Mutating a nanobody at the surface of a NIPSNAP domain

The surface covered by this binder consists of a loop, the β-strand that follows it and a small part of a helix in a NIPSNAP domain-containing protein from a marine sediment metagenome. The binder is a nanobody. Every structure and binding effect described here comes from computation rather than measurement.

Target sequence: MVVYMLTVWYPFNKAQEVTNIVSKYTTFPDFITKWRVFGTAAGKKGVKSYNLIYVQDDKTAEATAYIVRLQQEFTDAVDGYTYKVEILLSMSDMQKAQAVKL

Starting nanobody: QVQLQESGGGLVQPGGSLRLSCAASGDLSHISSMGWYRQAPGHQRELVAVKRSDGSTSYTESVKGRFTISRDNARKMVYLQMNSLKPEDTAVYYCNALEKKIYSGSIEWDNYWGQGTQVTVSS

Modelled complex:
């Protein structure tokens, strides 16, 4: 299981436009097993959204391409929409990384 | 938790028909969509048809007019009627359900799959 953190910011007055786009996505690729969304207010940046995206282990290339492509739909349609994508390491992943020889 | 089981796959000649069935079990109260995907050898799994909780449907272009998705809520069944089958439709067909739960301050989606049923259209 690989977990992505997708962090999203958009102006308060764009929330309906974001919701309208989100409502169009009623299916996920097979490599996305679950998605968890948490929102908060971030002052001048407007809405901040934390998105935990759970992906099958050997699908990071496909998942990264999908997530970035999906975010391009939002950035193209919604002025002031910005995002950051991070791969989160588990304790198991960190242990595996320590064993890798360069 | 949601469990899905497909049936109705098999071997059919070009131009033939098949009806796939998906039996759903568990807590279905938060299912936002159910649908069918397929995967041919050497290809990624692709959407075929989806039926949403509001009753709307979508199909991939290559199956429009030939395939029909339907849902029987009382029996907890989803069907895919496949007509005018072509060799290009040969694949493993998977039933899918997307669960959406809304809590105060959060949203959760869970993506459920069946084990698949083989459809082979002989040339």
């Amino acid at each position: 299981m690989v977990v992505y953190m997708l962090t999203v910011w958009y102006p308060f007055n764009k929330a309906q436009e974001v919701t309208n786009i989100v409502s169009k996505y009623t299916t996920f690729p097979d490599f996305i097993t679950k998605w968890r969304v948490f929102g908060t207010a971030a002052g001048k940046k407007g809405v901040k959204s934390y998105n935990l995206i759970y992906v099958q282990d050997d699908k990071t290339a496909e998942a990264t391409a999908y997530i970035v492509r999906l975010q391009q739909e939002f950035t193209d349609a919604v002025d002031g929409y910005t995002y950051k994508v991070e791969i989160l390491l588990s304790m198991s992943d960190m242990q595996k990384a320590q064993a890798v020889k360069l | 938790q949601v469990q899905l089981q497909e049936s109705g796959g098999g071997l059919v000649q070009p131009g033939g028909s098949l009806r796939l069935s998906c039996a759903a079990s568990g807590d279905l109260s938060h299912i936002s969509s159910m649908g069918w995907y397929r995967q041919a050898p050497g290809h990624q799994r692709e959407l075929v048809a989806v039926k949403r909780s509001d009753g709307s449907t979508s199909y991939t272009e290559s199956v429009k007019g030939r395939f029909t998705i339907s849902r029987d809520n009382a029996r907890k069944m989803v069907y895919l009627q496949m007509n005018s089958l072509k060799p290009e439709d040969t694949a493993v067909y998977y039933c899918n359900a997307l669960e959406k739960k809304i809590y105060s301050g959060s949203i959760e989606w869970d993506n459920y799959w069946g084990q698949g049923t083989q459809v082979t259209v002989s040339s």

Residues are numbered sequentially along each chain, without antibody numbering conventions. At the start, nanobody CDR3 residues I107, W109 and N111 pair their backbone with the target strand at V37, W35 and T33. Nanobody S33, V50, R52 and L98 meet the target loop from T26 to F28, while framework residues R45 and W113 lie against target D30. Each round mutates the incumbent, the best design so far, which is initially the starting nanobody.

In round 1, I107L+N111P produces far looser predicted binding than the incumbent. I107 lies against target V37, and N111 hydrogen-bonds to the backbone of target P29, I32 and T33. The variant has no reliable docked structure. Proline lacks both a backbone NH and a polar side chain, making it a plausible culprit, although the leucine is not tested separately.

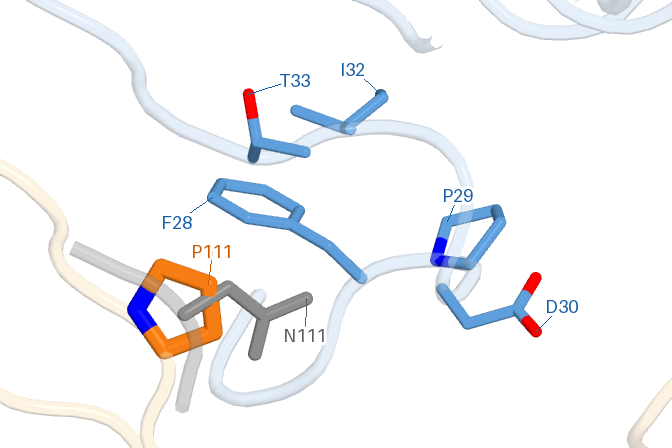
N111P beside target F28, P29, D30, I32 and T33, with the old side chain gray, the new one orange and target residues blue. The close-ups each come from a single predicted structure, whose polar contacts are dashed; the text follows the consensus of the predictions, so the two can differ.

Round 2 introduces S33N+N111F, and the computed outcome is a steep decline. S33, in CDR1, normally hydrogen-bonds to the backbone of target T26. Asparagine is longer than serine, and phenylalanine cannot supply the side-chain hydrogen bonds of N111. Either change could explain why no convincing complex forms.

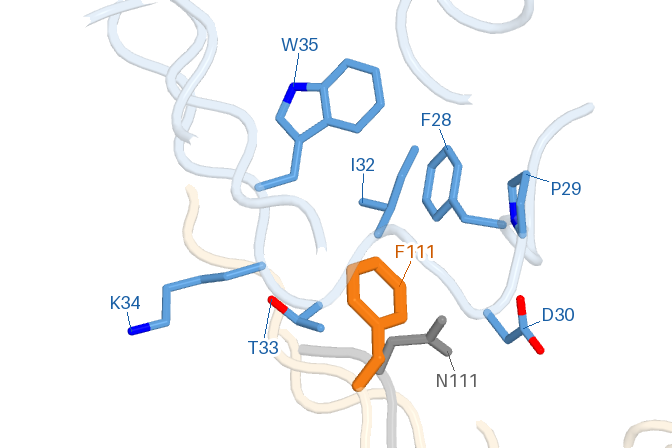
N111F with target F28, P29, D30 and I32 through W35.

For S33L+I107V, in round 3, the predicted verdict is a severely impaired binder. Its position on the target is uncertain. Valine retains the branched, nonpolar character of I107 beside target V37, whereas leucine removes the hydroxyl that S33 offers to target T26. Chemistry therefore casts more suspicion on S33L.

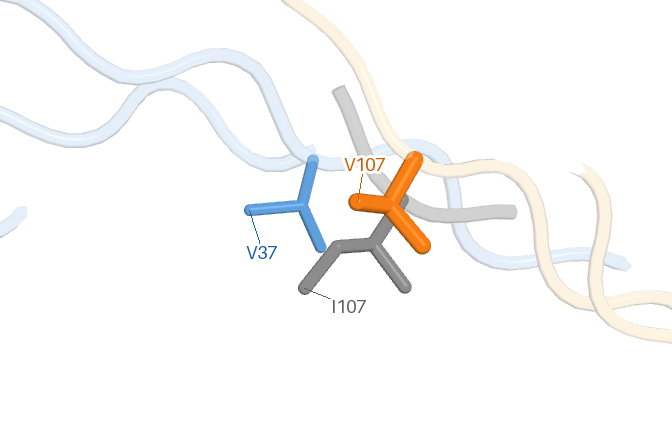
I107V next to target V37.

In round 4, S33Y+N111V gives much weaker modelled binding. No dependable arrangement emerges. Tyrosine carries its hydroxyl much farther out than serine, and valine has no amide to offer the backbone of target P29 and I32. Both short polar side chains may be needed, but their effects cannot be separated here.

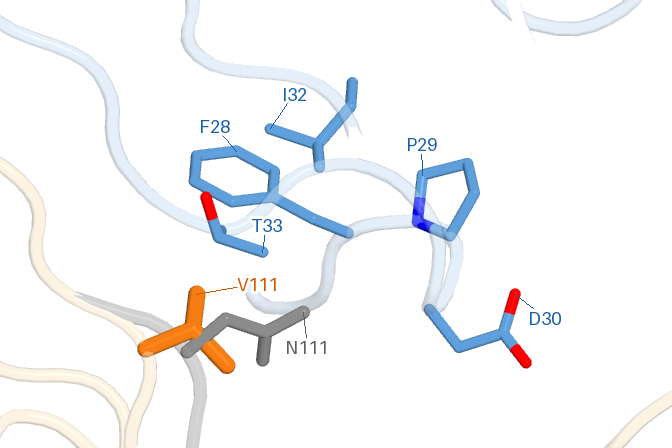
N111V among target F28, P29, D30, I32 and T33.

Round 5 brings S106I+I107D, with a large predicted decline as the result. These CDR3 positions originally touch target F38 and V37, respectively, and the variant cannot be placed with confidence. Aspartate puts a charge beside a hydrophobic valine and is a poor strand former, so it may disturb the backbone pairing.

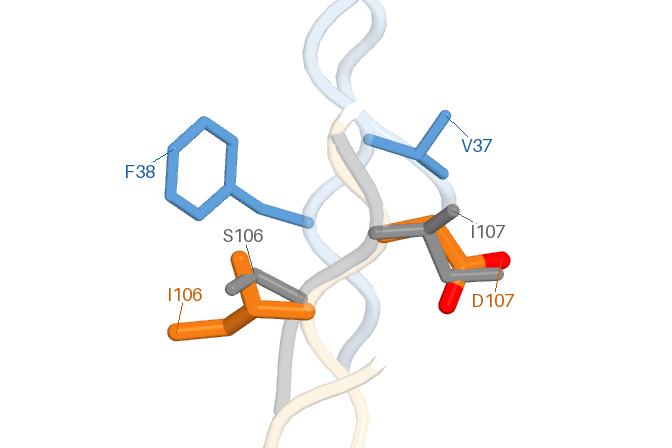
S106I and I107D alongside target V37 and F38.

The round 6 variant, S106M+D110N, is predicted to be an improved binder. Where S106 touched only target F38, the longer methionine also lies against target R36. Position 110 exchanges its salt bridge with target R36 for a hydrogen bond to target K34, and nanobody E108 now forms salt bridges with both basic residues.

These gains apparently outweigh the loss of I107's side-chain contact with target V37 and of a hydrogen bond from the W109 backbone to target R36. Neither mutation can be credited alone, and both pass into the new incumbent.

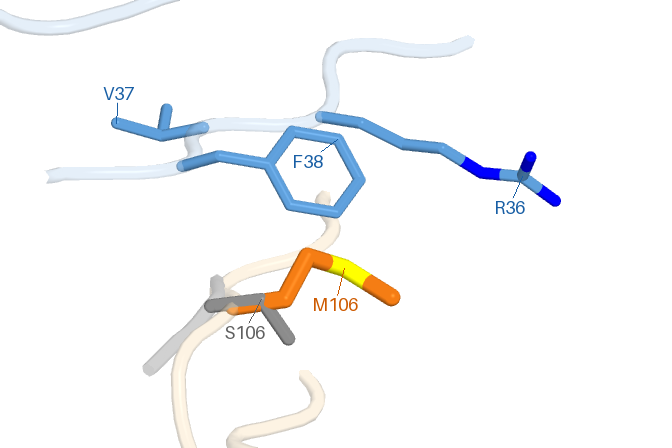
S106M with target R36, V37 and F38.

In round 7, R52Y+G105L loosens predicted binding relative to this incumbent. Tyrosine in CDR2 preserves the hydrogen bond and close contact that arginine made with target T26. Leucine at 105, like the glycine, only grazes the target strand, and nanobody N111 gains a contact with target F28. The contacts do not explain the decline.

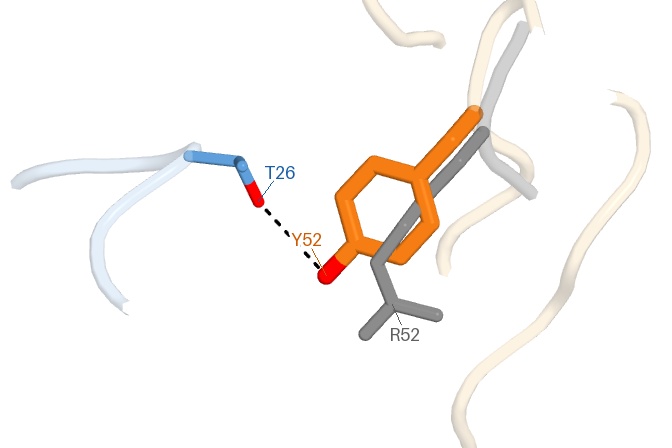
R52Y beside target T26.

Round 8 makes the change L98E+N110K, and computed binding falls sharply. No trustworthy complex is found. L98 normally rests against target T26 and F28, where a carboxylate would be costly to bury. Lysine at 110 would bring a positive charge toward target K34, the hydrogen-bond partner of N110. Both could be unfavorable.

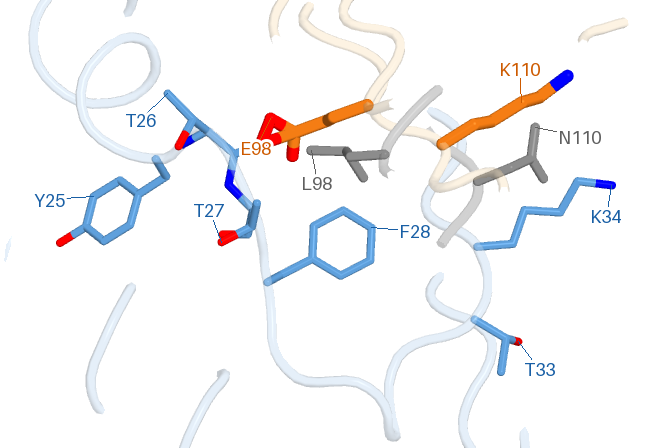
L98E and N110K with target Y25 through F28, T33 and K34.

S33E+N110G, in round 9, is judged by prediction a greatly impaired binder. The model does not settle on a binding mode. Glutamate replaces the small hydroxyl at target T26 with a long, charged group. Glycine removes the side chain that reaches target K34 and may also make CDR3 too flexible.

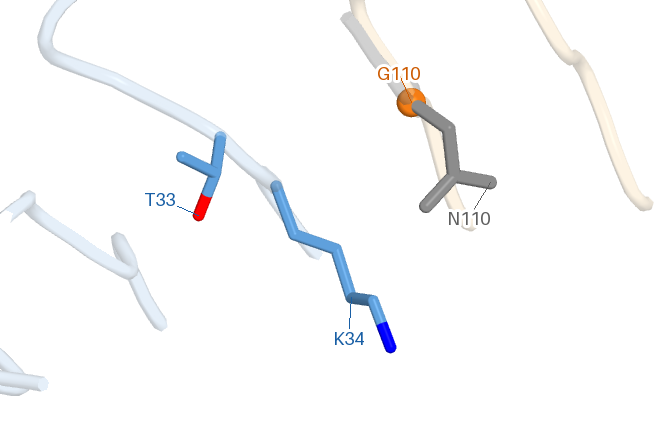
N110G near target T33 and K34.

In round 10, R52N+M106Y produces about the same predicted binding as the incumbent, which stays in place. Asparagine still touches target T26 but loses arginine's hydrogen bond, while tyrosine covers target R36 and F38 as methionine did. Both positions seem to allow some variety, although a loss at one could mask a gain at the other.

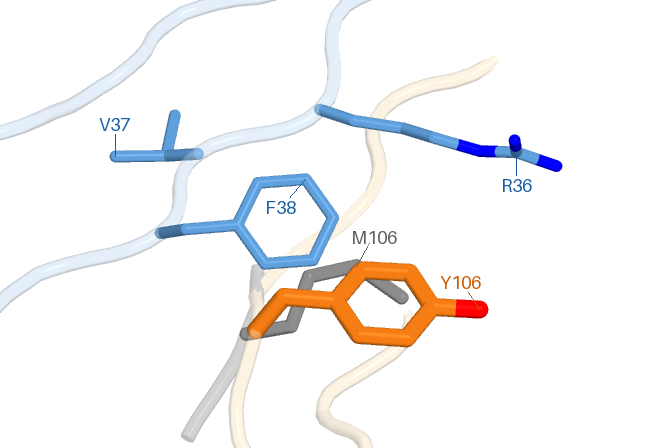
M106Y against target R36, V37 and F38.

Round 11 introduces L98H+N111D, and the expected outcome is a major decline. The docking is again uncertain. Histidine brings a polar ring to leucine's place beside target F28. Aspartate has nearly the shape of asparagine but cannot donate side-chain hydrogen bonds, which would matter if the backbone of target P29 and I32 presents carbonyl oxygens to it.

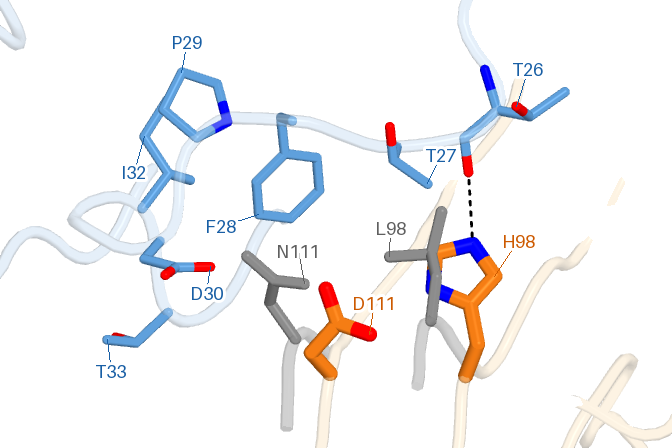
L98H and N111D with target T26 through D30, I32 and T33.

For L98P+E108Y, in round 12, the computed verdict is a badly impaired binder. No credible bound structure results. Tyrosine cannot reproduce the salt bridges from E108 to target K34 and R36. Proline may distort the base of CDR3 as well as removing leucine's contact with target T26 and F28.

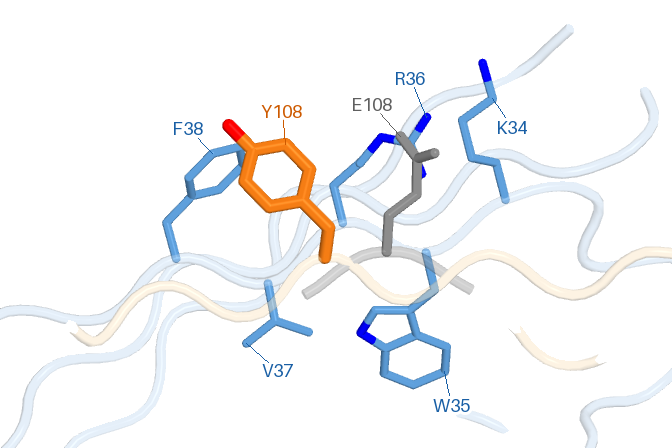
E108Y beside the target strand from K34 to F38.

In round 13, L98I+E108D yields far looser predicted binding. Both mutations are conservative, yet the complex cannot be modelled reliably. Aspartate keeps the charge but may be too short to span target K34 and R36, and isoleucine branches nearer the backbone, which could alter the fit against target F28. Reach and shape may matter as much as chemical class.

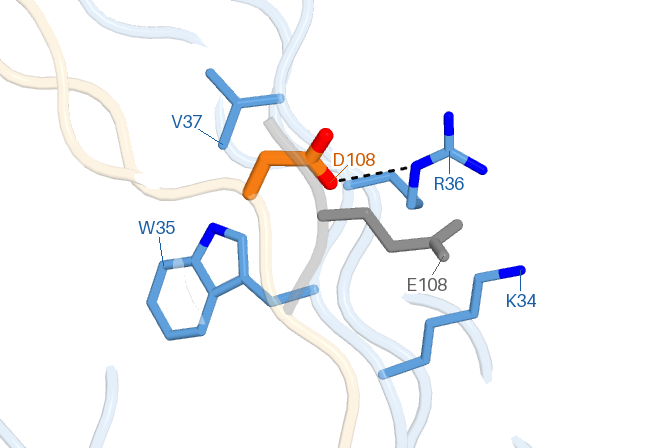
E108D with target K34, W35, R36 and V37.

Round 14 tests I107L+W109F, and predicted binding declines. Both positions keep their backbone pairing, and leucine restores a side-chain contact with target V37. Phenylalanine still meets target F28 and W35 but, unlike tryptophan, does not reach V37. Nanobody N110 gains contact with target K34, while M106 loses target R36. The smaller ring probably fills this hydrophobic patch less well, though its effect is not isolated.

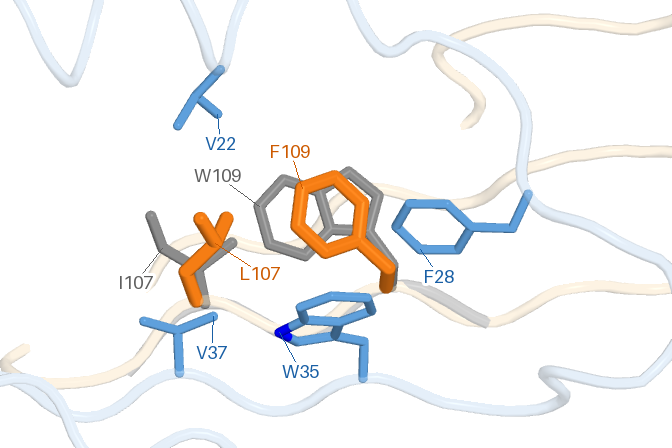
W109F and I107L with target V22, F28, W35 and V37.

The round 15 variant, S33R+I107L, is modelled as a severely impaired binder. It has no well-defined place on the target. Because L107 still paired with target V37 in the previous round, arginine is the likelier cause. Like every replacement tried for S33, it is larger than serine and may not fit against the backbone of target T26.

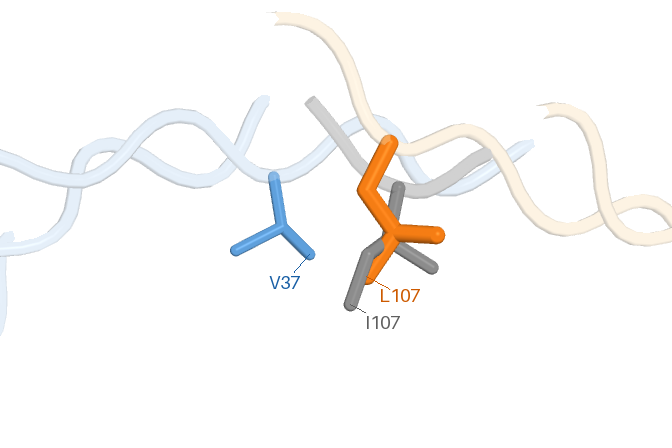
I107L next to target V37.

In round 16, G105L+I107Y produces much looser computed binding. Locally the contacts grow: L105 lies against target G39 and pairs with its backbone, and Y107 adds side-chain contact to its pairing with target V37. However, M106 loses target R36, E108 lies less closely against target K34, and N110 touches K34 without its hydrogen bond. The added bulk may shift CDR3 away from better interactions farther along the strand.

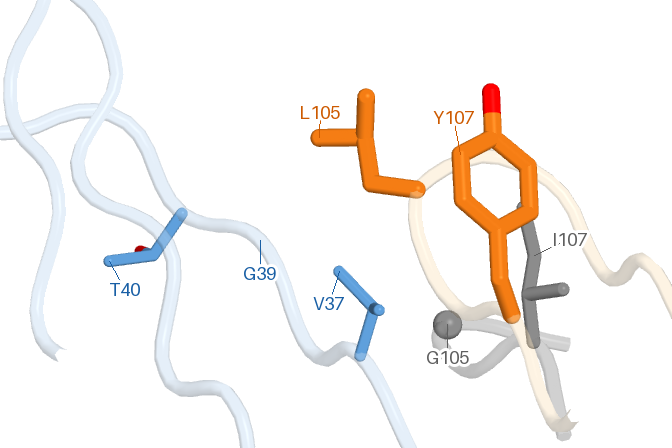
G105L and I107Y with target V37, G39 and T40.

Round 17 introduces S33E+W109M, and the predicted outcome is a steep decline. No persuasive complex is obtained. Glutamate again removes the serine hydroxyl at target T26, while flexible methionine lacks the broad face that tryptophan presents to target F28, W35 and V37. Either loss could be sufficient.

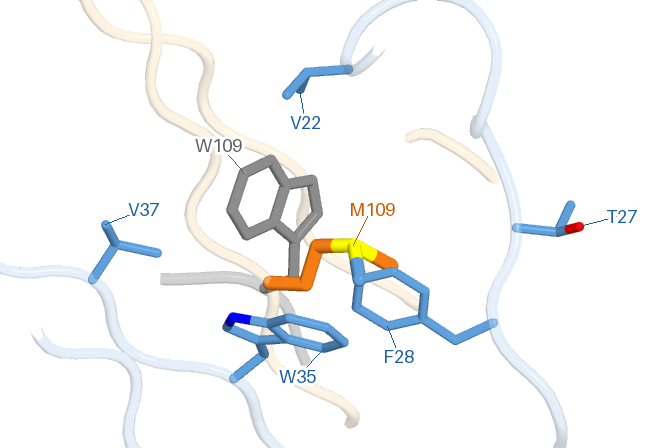
W109M among target V22, T27, F28, W35 and V37.

For S32I+I107V, in round 18, the predicted verdict is a greatly improved binder. S32 in CDR1 had no consistent target contact, and isoleucine only brushes target Y25 and T26. Valine keeps the backbone pairing with target V37. Elsewhere, nanobody L98 gains contact with target T27, and N111 with target F28.

The direct contacts hardly explain so large a gain, although the pair may help seat the nanobody on the target loop. Valine's presence here also suggests that S33L was the problem in round 3. Both mutations are kept.

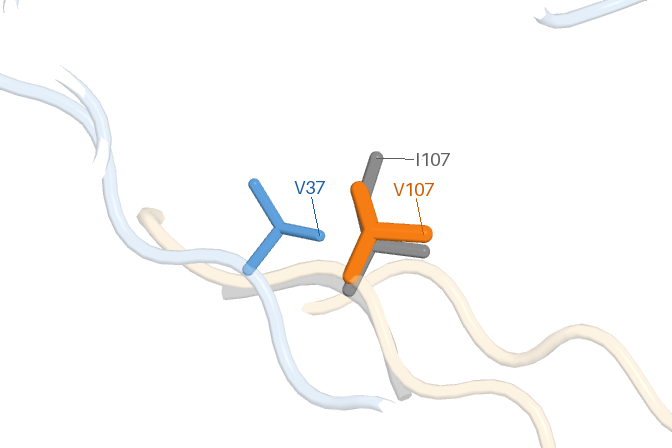
I107V beside target V37.

This design, S32I+S106M+I107V+D110N, is the best overall. It has a confidently modelled interface and is predicted to bind far better than the starting nanobody.

Final nanobody: QVQLQESGGGLVQPGGSLRLSCAASGDLSHIISMGWYRQAPGHQRELVAVKRSDGSTSYTESVKGRFTISRDNARKMVYLQMNSLKPEDTAVYYCNALEKKIYSGMVEWNNYWGQGTQVTVSS

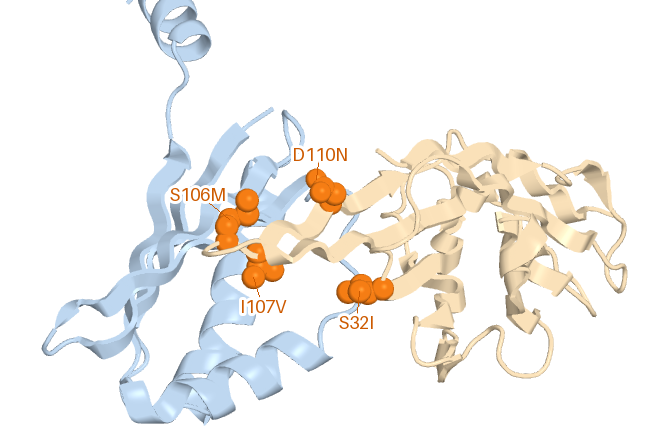
The whole final complex, with the target pale blue, the binder pale orange and side chains that differ from the start as orange spheres.

The predictions favor a binder that pairs its CDR3 backbone with target T33, W35 and V37 while holding the adjacent loop. On the nanobody, this means tryptophan at 109 for the hydrophobic patch of target V22, F28, W35 and V37, and leucine at 98 against target T26 through F28. Serine at 33 and asparagine at 111 supply short polar groups for the target's backbone. Glutamate at 108 spans target K34 and R36, with neutral asparagine at 110 beside it, while R45 and W113 cover target D30.

The favored design also has isoleucine at 32, a compact valine at 107 and methionine at 106 over target R36 and F38, where tyrosine appears acceptable too. The predictions discourage larger residues at 33, smaller ones at 109, a charge or large ring at 107, leucine at 105, lysine or glycine at 110, and replacement of L98, E108 or N111. Since all mutations come in pairs, each of these single-position preferences remains an inference.